Interviewer: A leucine on a target loop meets both a strand and a helix of our 83-residue minibinder. The target is an amphi-Trp domain-containing protein from Rhodobacterales.

Target sequence: MDHPDGKFLHESLQDRKSVKALLEALTKAIGKGELTLNDDDNALTLPLDKLLSLMIKADRTDGRCSVDIRLTWTEQASAAAKKTNPSVS

Starting binder: SVLLIIYGNISAAELDRAEREVRRFLRGIDVLSVESGSAPLVNAEDDQGRPELFPRIRIEVADRATRRRAMRAGERFLRRRAQ

Folding the sequences together gives this model.
Amino acid sequence: MDHPDGKFLHESLQDRKSVKALLEALTKAIGKGELTLNDDDNALTLPLDKLLSLMIKADRTDGRCSVDIRLTWTEQASAAAKKTNPSVS
Amino acid sequence: SVLLIIYGNISAAELDRAEREVRRFLRGIDVLSVESGSAPLVNAEDDQGRPELFPRIRIEVADRATRRRAMRAGERFLRRRAQ
């Protein structure tokens, strides 16, 4: 059964240790193949495919630094559902 | 309304003290609420196989301009903790 569609946005103030702890938790969830994100009012569950696209972008301009990390995939449940439908082709 | 959420390596045992400290840094800023607690954020487990909870301080303000001021106060709080 597919998980519901949805959006999740998280913004917070972190220090290095707390970001590290969060990223470690994300790492554990990715390894399990399912990522559930929660805040006070929202939750989103993302089942991961075995193959992920990773993009890392970084910028350092005038002492201002940023890193963007993007993971993308198509969830396996949709592909499996298509394979189990009766063939009409 | 808009939220500022602070996670800074605060243990669950420290939350009450940390919230009082954050409120001191927020003096003069018109916040709607300050709440602290531990909640899941990512489906991970702690060392004992229980769902991992993330202590945090949740600050609600009326608009993004006030959020910016509160964010600078939150940064001062976190820097003081890091010493």
């Amino acid at each position: 059964m597919d998980h519901p569609d949805g959006k999740f946005l998280h913004e917070s103030l972190q220090d290095r240790k707390s970001v590290k702890a969060l990223l470690e938790a994300l790492t554990k969830a990715i390894g399990k193949g399912e990522l559930t994100l929660n805040d006070d009012d929202n939750a989103l569950t993302l089942p991961l495919d075995k193959l992920l696209s990773l993009m890392i972008k970084a910028d350092r301009t005038d002492g201002r630094c940023s890193v963007d990390i993007r993971l993308t995939w198509t969830e396996q449940a949709s592909a499996a559902a298509k394979k189990t439908n009766p063939s009409v082709s | 309304s808009v939220l500022l959420i602070i996670y800074g390596n605060i243990s669950a045992a420290e939350l009450d003290r940390a919230e009082r400290e954050v409120r001191r840094f927020l003096r003069g800023i018109d916040v709607l609420s300050v709440e602290s607690g531990s909640a899941p954020l990512v489906n991970a487990e702690d060392d004992q196989g229980r769902p991992e909870l993330f202590p945090r301080i949740r600050i609600e303000v009326a608009d993004r301009a006030t959020r910016r001021r509160a964010m600078r106060a939150g940064e001062r709080f976190l820097r003081r903790r890091a010493q």

Designer: That leucine is the target's Leu13. All structures and binding effects here are computed, not measured, and may be mistaken.

Interviewer: In the binder, Ala44 rests on target Ala25 and Lys28, and Arg67 forms a salt bridge with target Glu11. Is Ala44 to Lys with Arg67 to Ala harmful or helpful?

Designer: Harmful, the prediction says. No reliable bound arrangement emerges. Alanine cannot keep the salt bridge, and lysine may repel target Lys28.

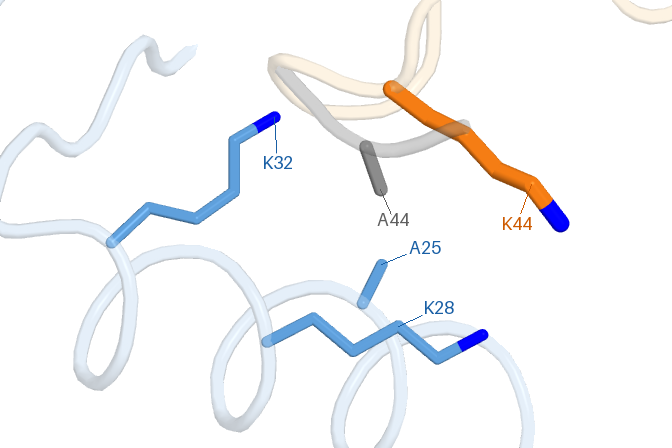
Ala44 to Lys, with the old side chain gray, the new one orange, and target Ala25, Lys28 and Lys32 blue. The close-ups each come from a single predicted structure, whose polar contacts are dashed; the description keeps to bonds found in a majority of the models.

Interviewer: Leu41 touches target His10 and Leu22, while Asn43 hydrogen-bonds to the target backbone at Glu34 and Thr36. How does Leu41 to Glu with Asn43 to Gly alter recognition?

Designer: Predicted recognition worsens, and the binder's placement is uncertain. Glutamate probably suits the nonpolar contact poorly, and glycine has no side chain for hydrogen bonding.

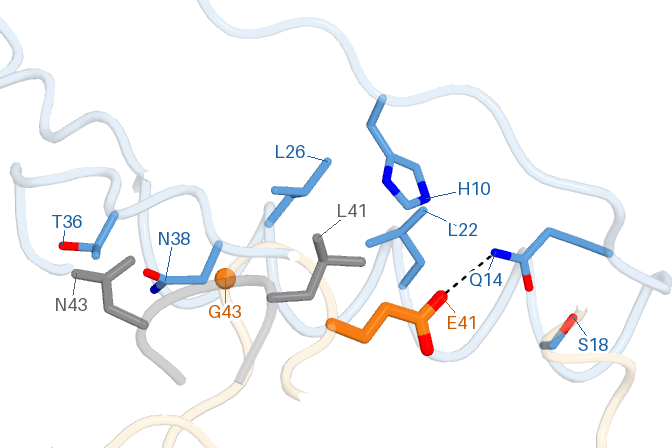
Leu41 to Glu and Asn43 to Gly, with target His10, Leu22 and Thr36.

Interviewer: Tyr7 lies against target His10, Ser12 and Gln14, and Asn9 against target Lys17. Does binding survive Tyr7 to Trp and Asn9 to Asp intact?

Designer: No, it is predicted to weaken. There is no dependable structure to explain why, though tryptophan may be too bulky for this loop.

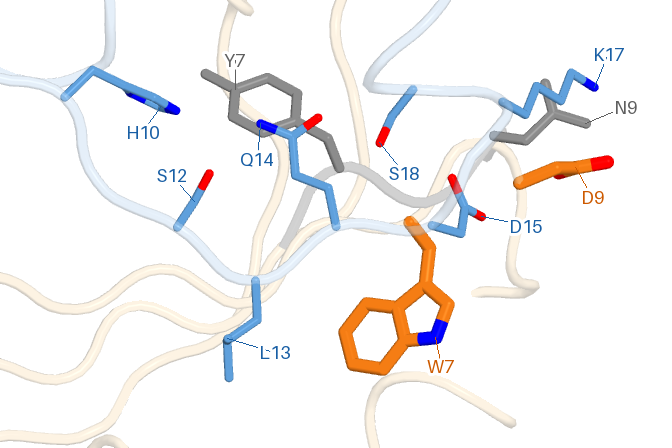
Tyr7 to Trp and Asn9 to Asp, with target His10, Gln14 and Lys17.

Interviewer: Arg67 pairs with target Glu11, and Gly74, on the same helix, grazes target Leu13. Where does Arg67 to Met with Gly74 to Leu stand against the incumbent, our best design so far?

Designer: Behind it in the predictions, with its docking unresolved. Methionine lacks the charge for that pairing, and leucine might crowd the helix.

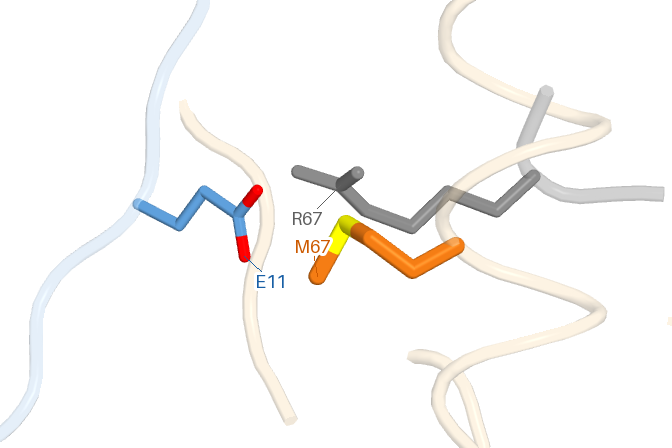
Arg67 to Met, with target Glu11.

Interviewer: Ile6 contacts target Leu13, and Asn43 holds the backbone of target Glu34 and Thr36. Can Ile6 to Met with Asn43 to Leu out-bind the incumbent?

Designer: No, it is expected to fall short. Its contacts are uncertain, but leucine's side chain cannot make asparagine's hydrogen bonds, a plausible cost.

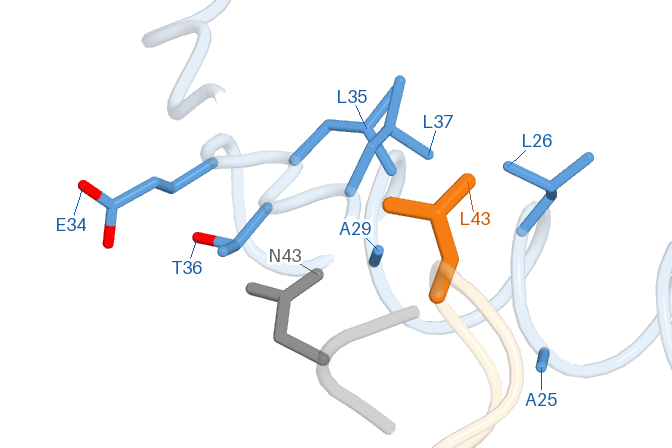
Asn43 to Leu, overlaid on the earlier design's pose, with target Glu34, Leu35 and Thr36.

Interviewer: Pro40 brushes target Asn38, and Glu52 forms a salt bridge with target Lys28. Would ordering Pro40 to Lys with Glu52 to Ile give me a better binder?

Designer: Yes, a better predicted binder, and both substitutions carry forward. Lys40 still only brushes Asn38, while Ile52 settles on target Ala25. Nonpolar contact may suit this helix face better than the salt bridge, though neither substitution is isolated. Elsewhere, binder Leu3 gains a backbone bond to target Leu13, and binder Tyr7 leaves target His10 and Ser12.

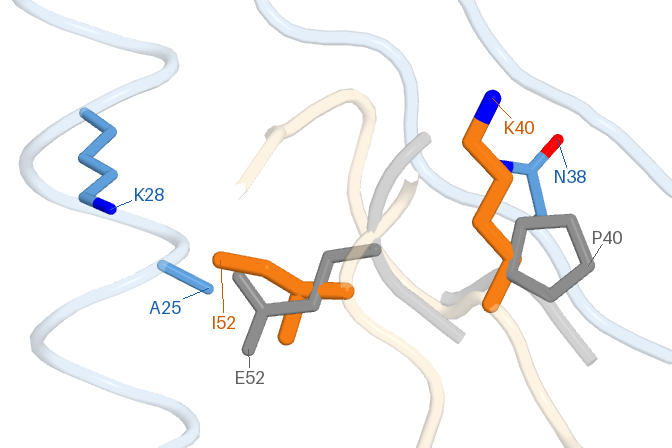
Pro40 to Lys and Glu52 to Ile, with target Ala25, Lys28 and Asn38.

Interviewer: Leu41 meets target His10 and Leu22, and Val42 now sits lightly among target residues including Leu22, Ala25 and Leu26. Is Leu41 to Phe with Val42 to Leu harmful or helpful?

Designer: Very harmful, by prediction. Phe41 keeps the old contacts and Leu42 presses closer to those three helix residues, so lost contacts don't explain it. Perhaps leucine overfills the space.

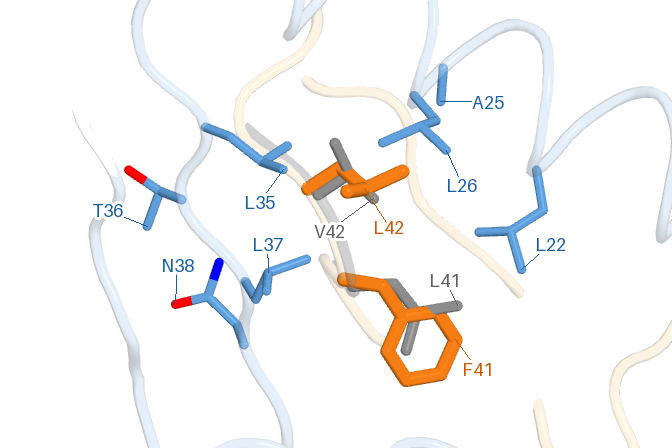
Leu41 to Phe and Val42 to Leu, with target Leu22, Ala25 and Leu26.

Interviewer: Leu3 touches target Ser12 and bonds to Leu13's backbone, while Val42 lies between the target's helix and strand. How does Leu3 to Phe with Val42 to Ile alter recognition?

Designer: Computed recognition worsens sharply, leaving no trustworthy complex. Both substitutions add bulk, and either could push the backbones apart.

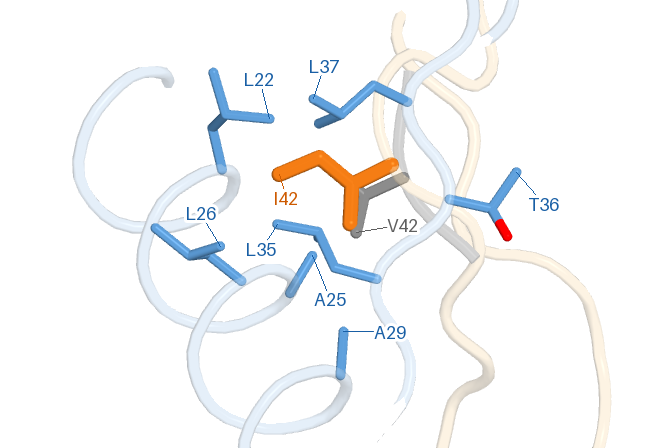
Val42 to Ile, with target Leu22, Leu26 and Leu37.

Interviewer: Leu41 covers target His10 and Leu22, and Arg58 pairs with target Asp40. Does binding survive Leu41 to Thr and Arg58 to Val intact?

Designer: No, predicted binding weakens greatly, and the binder has no clear placement. Threonine probably covers less surface, and valine cannot form the salt bridge.

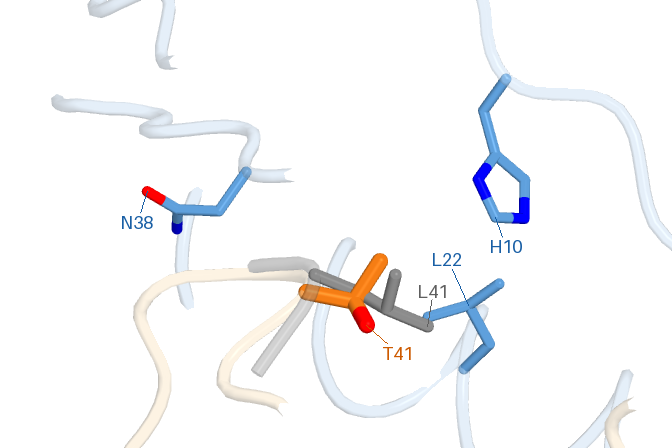
Leu41 to Thr, with target His10, Leu22 and Asn38.

Interviewer: Arg58 and Arg67 pair with target Asp40 and Glu11, respectively. Where does Arg58 to Leu with Arg67 to Met stand?

Designer: Far behind the incumbent in predicted binding. The geometry is unresolved, but leaving both acidic residues without these positive partners is a likely cause.

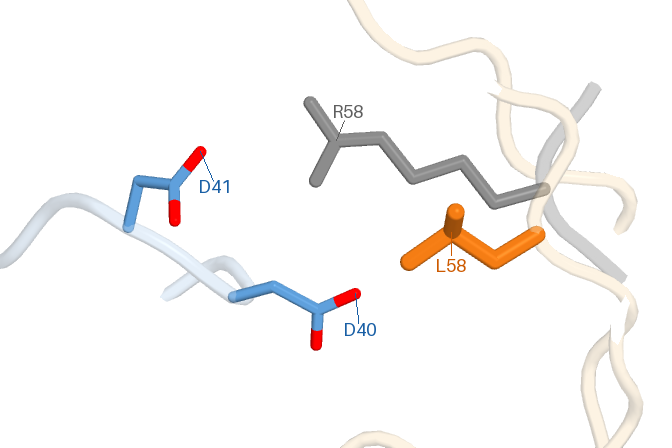
Arg58 to Leu, with target Asp40 and Asp41.

Interviewer: Tyr7 now rests on target Lys17, Ser18 and Ala21, and Ala44 on target Ala25. Can Tyr7 to Pro with Ala44 to Leu out-bind the incumbent?

Designer: No, it is predicted to fall far short, with no convincing bound structure. Proline may distort the loop, or leucine may not fit where alanine meets the helix.

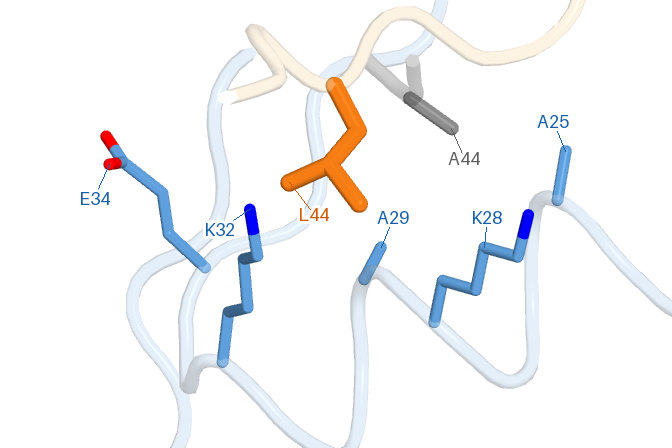
Ala44 to Leu, with target Ala25, Lys28 and Ala29.

Interviewer: Tyr7 has those same neighbours, and Phe54 lies on target Ala21 and Leu22. Would ordering Tyr7 to Leu with Phe54 to Arg give me a better binder?

Designer: No, a worse one, as modelled. Leu7 makes no lasting contact, Arg54 retains only target Leu22, and a backbone bond to target Leu13 passes from binder Leu3 to Leu4. Putting a charge on the nonpolar helix face may be the cost.

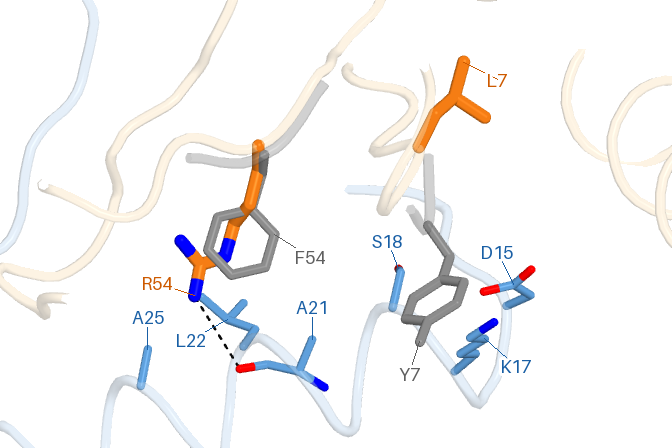
Tyr7 to Leu and Phe54 to Arg, with target Ser18, Ala21 and Leu22.

Interviewer: Asn9 has no stable target partner. Leu41 touches target His10 and Leu22 and bonds to Asn38's backbone. Is Asn9 to Gly with Leu41 to Tyr harmful or helpful?

Designer: Helpful, the prediction suggests, so this becomes the incumbent. Gly9 skims target Lys17, Tyr41 keeps leucine's contacts, and binder Leu4 takes over Leu3's backbone bond to target Leu13. Tyrosine's polar-tipped ring may suit a surface of histidine and leucine, or glycine may relax the loop. The contacts don't decide it.

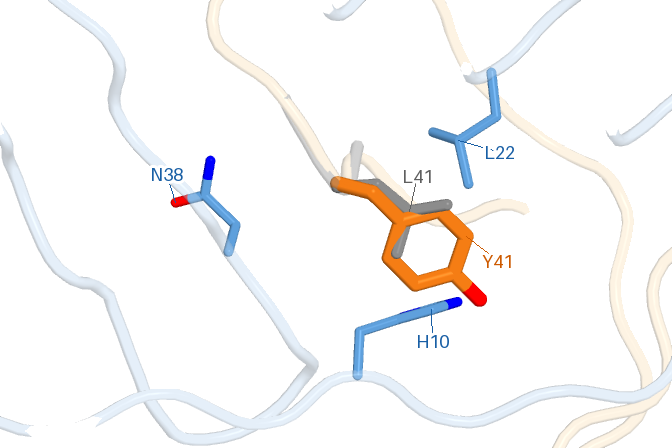
Leu41 to Tyr, with target His10, Leu22 and Asn38.

Interviewer: Gly8's backbone hydrogen-bonds to target Asp15, while Ser38 has no persistent target contact. How does Gly8 to Ala with Ser38 to Pro alter recognition?

Designer: Modelled recognition worsens. Ala8 trades that bond for contact with target Ser18, and Pro38 gains no partner. Proline lacks a backbone amide hydrogen, so it may disrupt the binder strand it occupies.

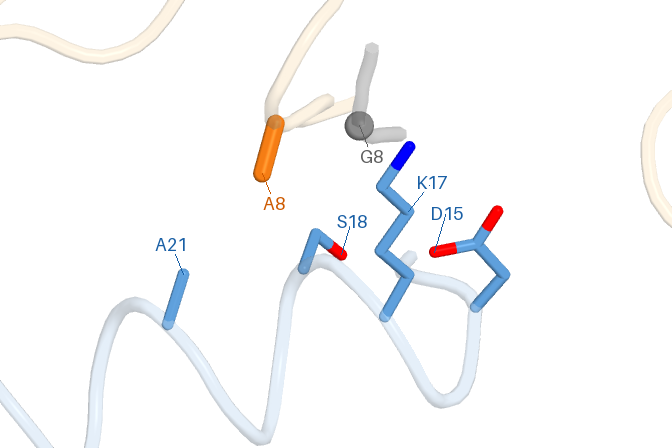
Gly8 to Ala, with target Asp15 and Ser18.

Interviewer: In the incumbent, Tyr7 leans on target Asp15, and Gly8 bonds to it. Does binding survive Tyr7 to Leu and Gly8 to Ala intact?

Designer: Yes, and it is predicted to improve, so both are kept. Leu7 just reaches target Ser18, while Ala8 rests on that serine and hydrogen-bonds to it through its backbone. The loop may seat better this way. Each substitution also appears in an earlier losing design, so either their partners there do the damage or these two work together.

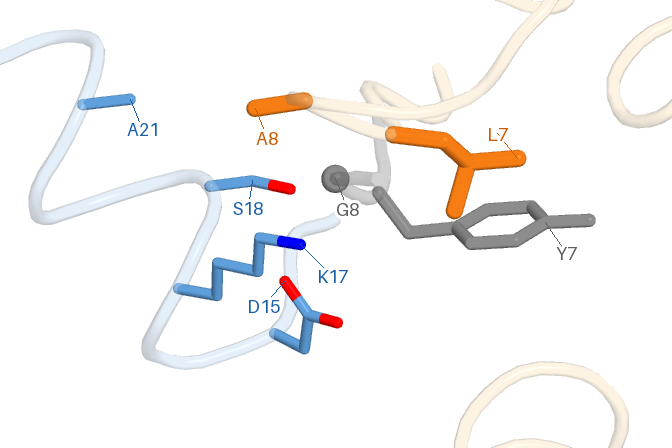
Tyr7 to Leu and Gly8 to Ala, with target Asp15, Lys17 and Ser18.

Interviewer: Tyr41 contacts target His10 and Leu22, and Arg56 pairs with target Asp40. Where does Tyr41 to Phe with Arg56 to His stand?

Designer: Behind the incumbent, as computed. Phe41 loses target Leu22, and His56 holds nothing steadily. Histidine is shorter than arginine and mostly neutral, so the lost salt bridge could matter as much as the missing hydroxyl.

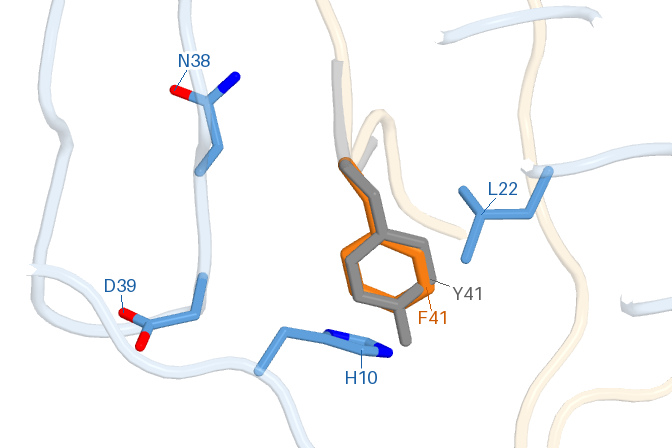
Tyr41 to Phe, with target His10, Leu22 and Asn38.

Interviewer: Val42 sits on target Ala25 and Leu26, and Asn43 hydrogen-bonds with target Lys32, Glu34 and Thr36. Can Val42 to Leu with Asn43 to Gln out-bind the incumbent?

Designer: No, its predicted binding falls far short. Leu42 adds target Leu22 and Leu37, but Gln43 retains only packing and a backbone bond with target Thr36. Binder Tyr41 and Phe54 also lose target Leu22 and Ala25, respectively. The longer side chains probably upset a close fit.

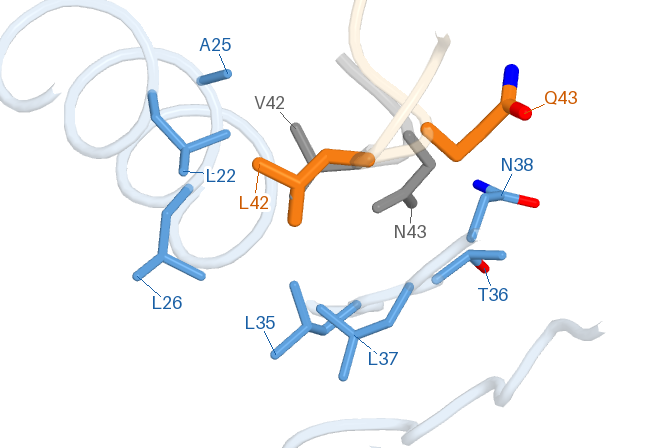
Val42 to Leu and Asn43 to Gln, with target Leu22, Leu26 and Thr36.

Interviewer: Leu7 grazes target Ser18, and Lys40 target Asn38. Would ordering Leu7 to Asn with Lys40 to Arg give me a better binder?

Designer: No, a worse binder is expected. Asn7 gains hydrogen bonds to target Leu13 and Gln14, and binder Ile5 replaces Leu4 in bonding to Leu13. Arg40 comes close to target Lys32, so repulsion or the shifted strand may outweigh the new bonds.

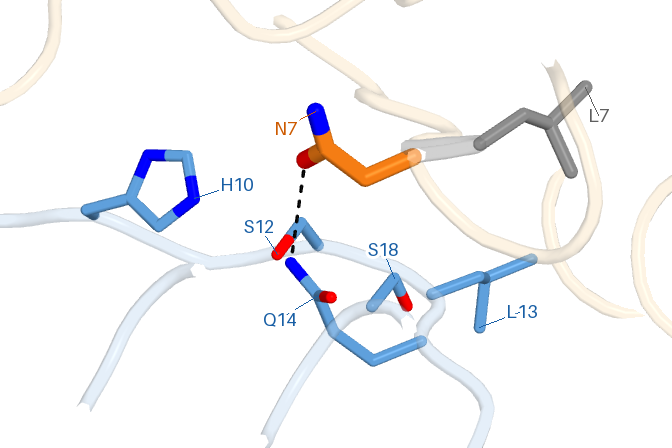
Leu7 to Asn, with target Leu13, Gln14 and Ser18.

Interviewer: Which design comes out best overall?

Designer: The one combining Tyr7 to Leu, Gly8 to Ala, Asn9 to Gly, Pro40 to Lys, Leu41 to Tyr and Glu52 to Ile. It is predicted to bind far better than the start, with a confidently modelled interface.

Its sequence: SVLLIILAGISAAELDRAEREVRRFLRGIDVLSVESGSAKYVNAEDDQGRPILFPRIRIEVADRATRRRAMRAGERFLRRRAQ

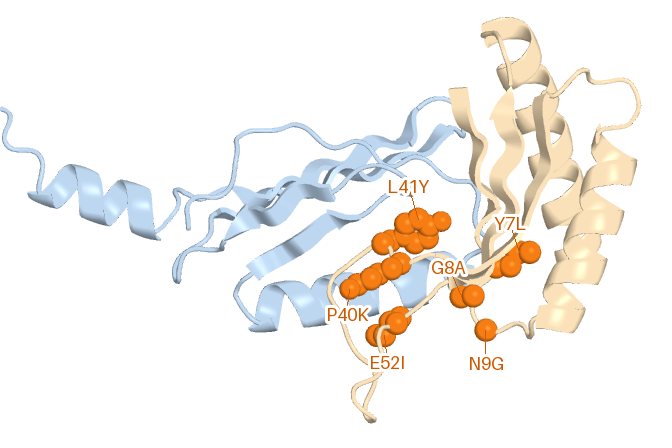
The final complex, with the target pale blue, the binder pale orange, and side chains that differ from the start as orange spheres.

Interviewer: What does this target want from a binder?

Designer: Substitutions come in pairs here, so preferences at single positions are inferences. The predictions favor backbone pairing in two places. The binder's first strand bonds to target Leu13 through Leu4 and Ile6, while binder Met71, Glu75 and Leu78 close around that leucine. Binder Tyr41 and Asn43 pair with target Asn38 and Thr36, with asparagine's short amide also reaching the target backbone.

Against the target helix, they favor closely fitted, largely nonpolar binder side chains: alanine at 8 and 44, tyrosine at 41, valine at 42, isoleucine at 52 and phenylalanine at 54. They also favor complementary charges, with binder Arg56 and Arg58 at target Asp40, binder Arg67 at target Glu11, and binder Glu45 and Asp47 at target Lys32 and Lys28.

They disfavor designs that enlarge binder positions 42 or 44, replace Asn43, remove those arginines, put charge at 41 or 54, or introduce proline at 7 or 38. Extra contacts alone do not ensure better predicted binding.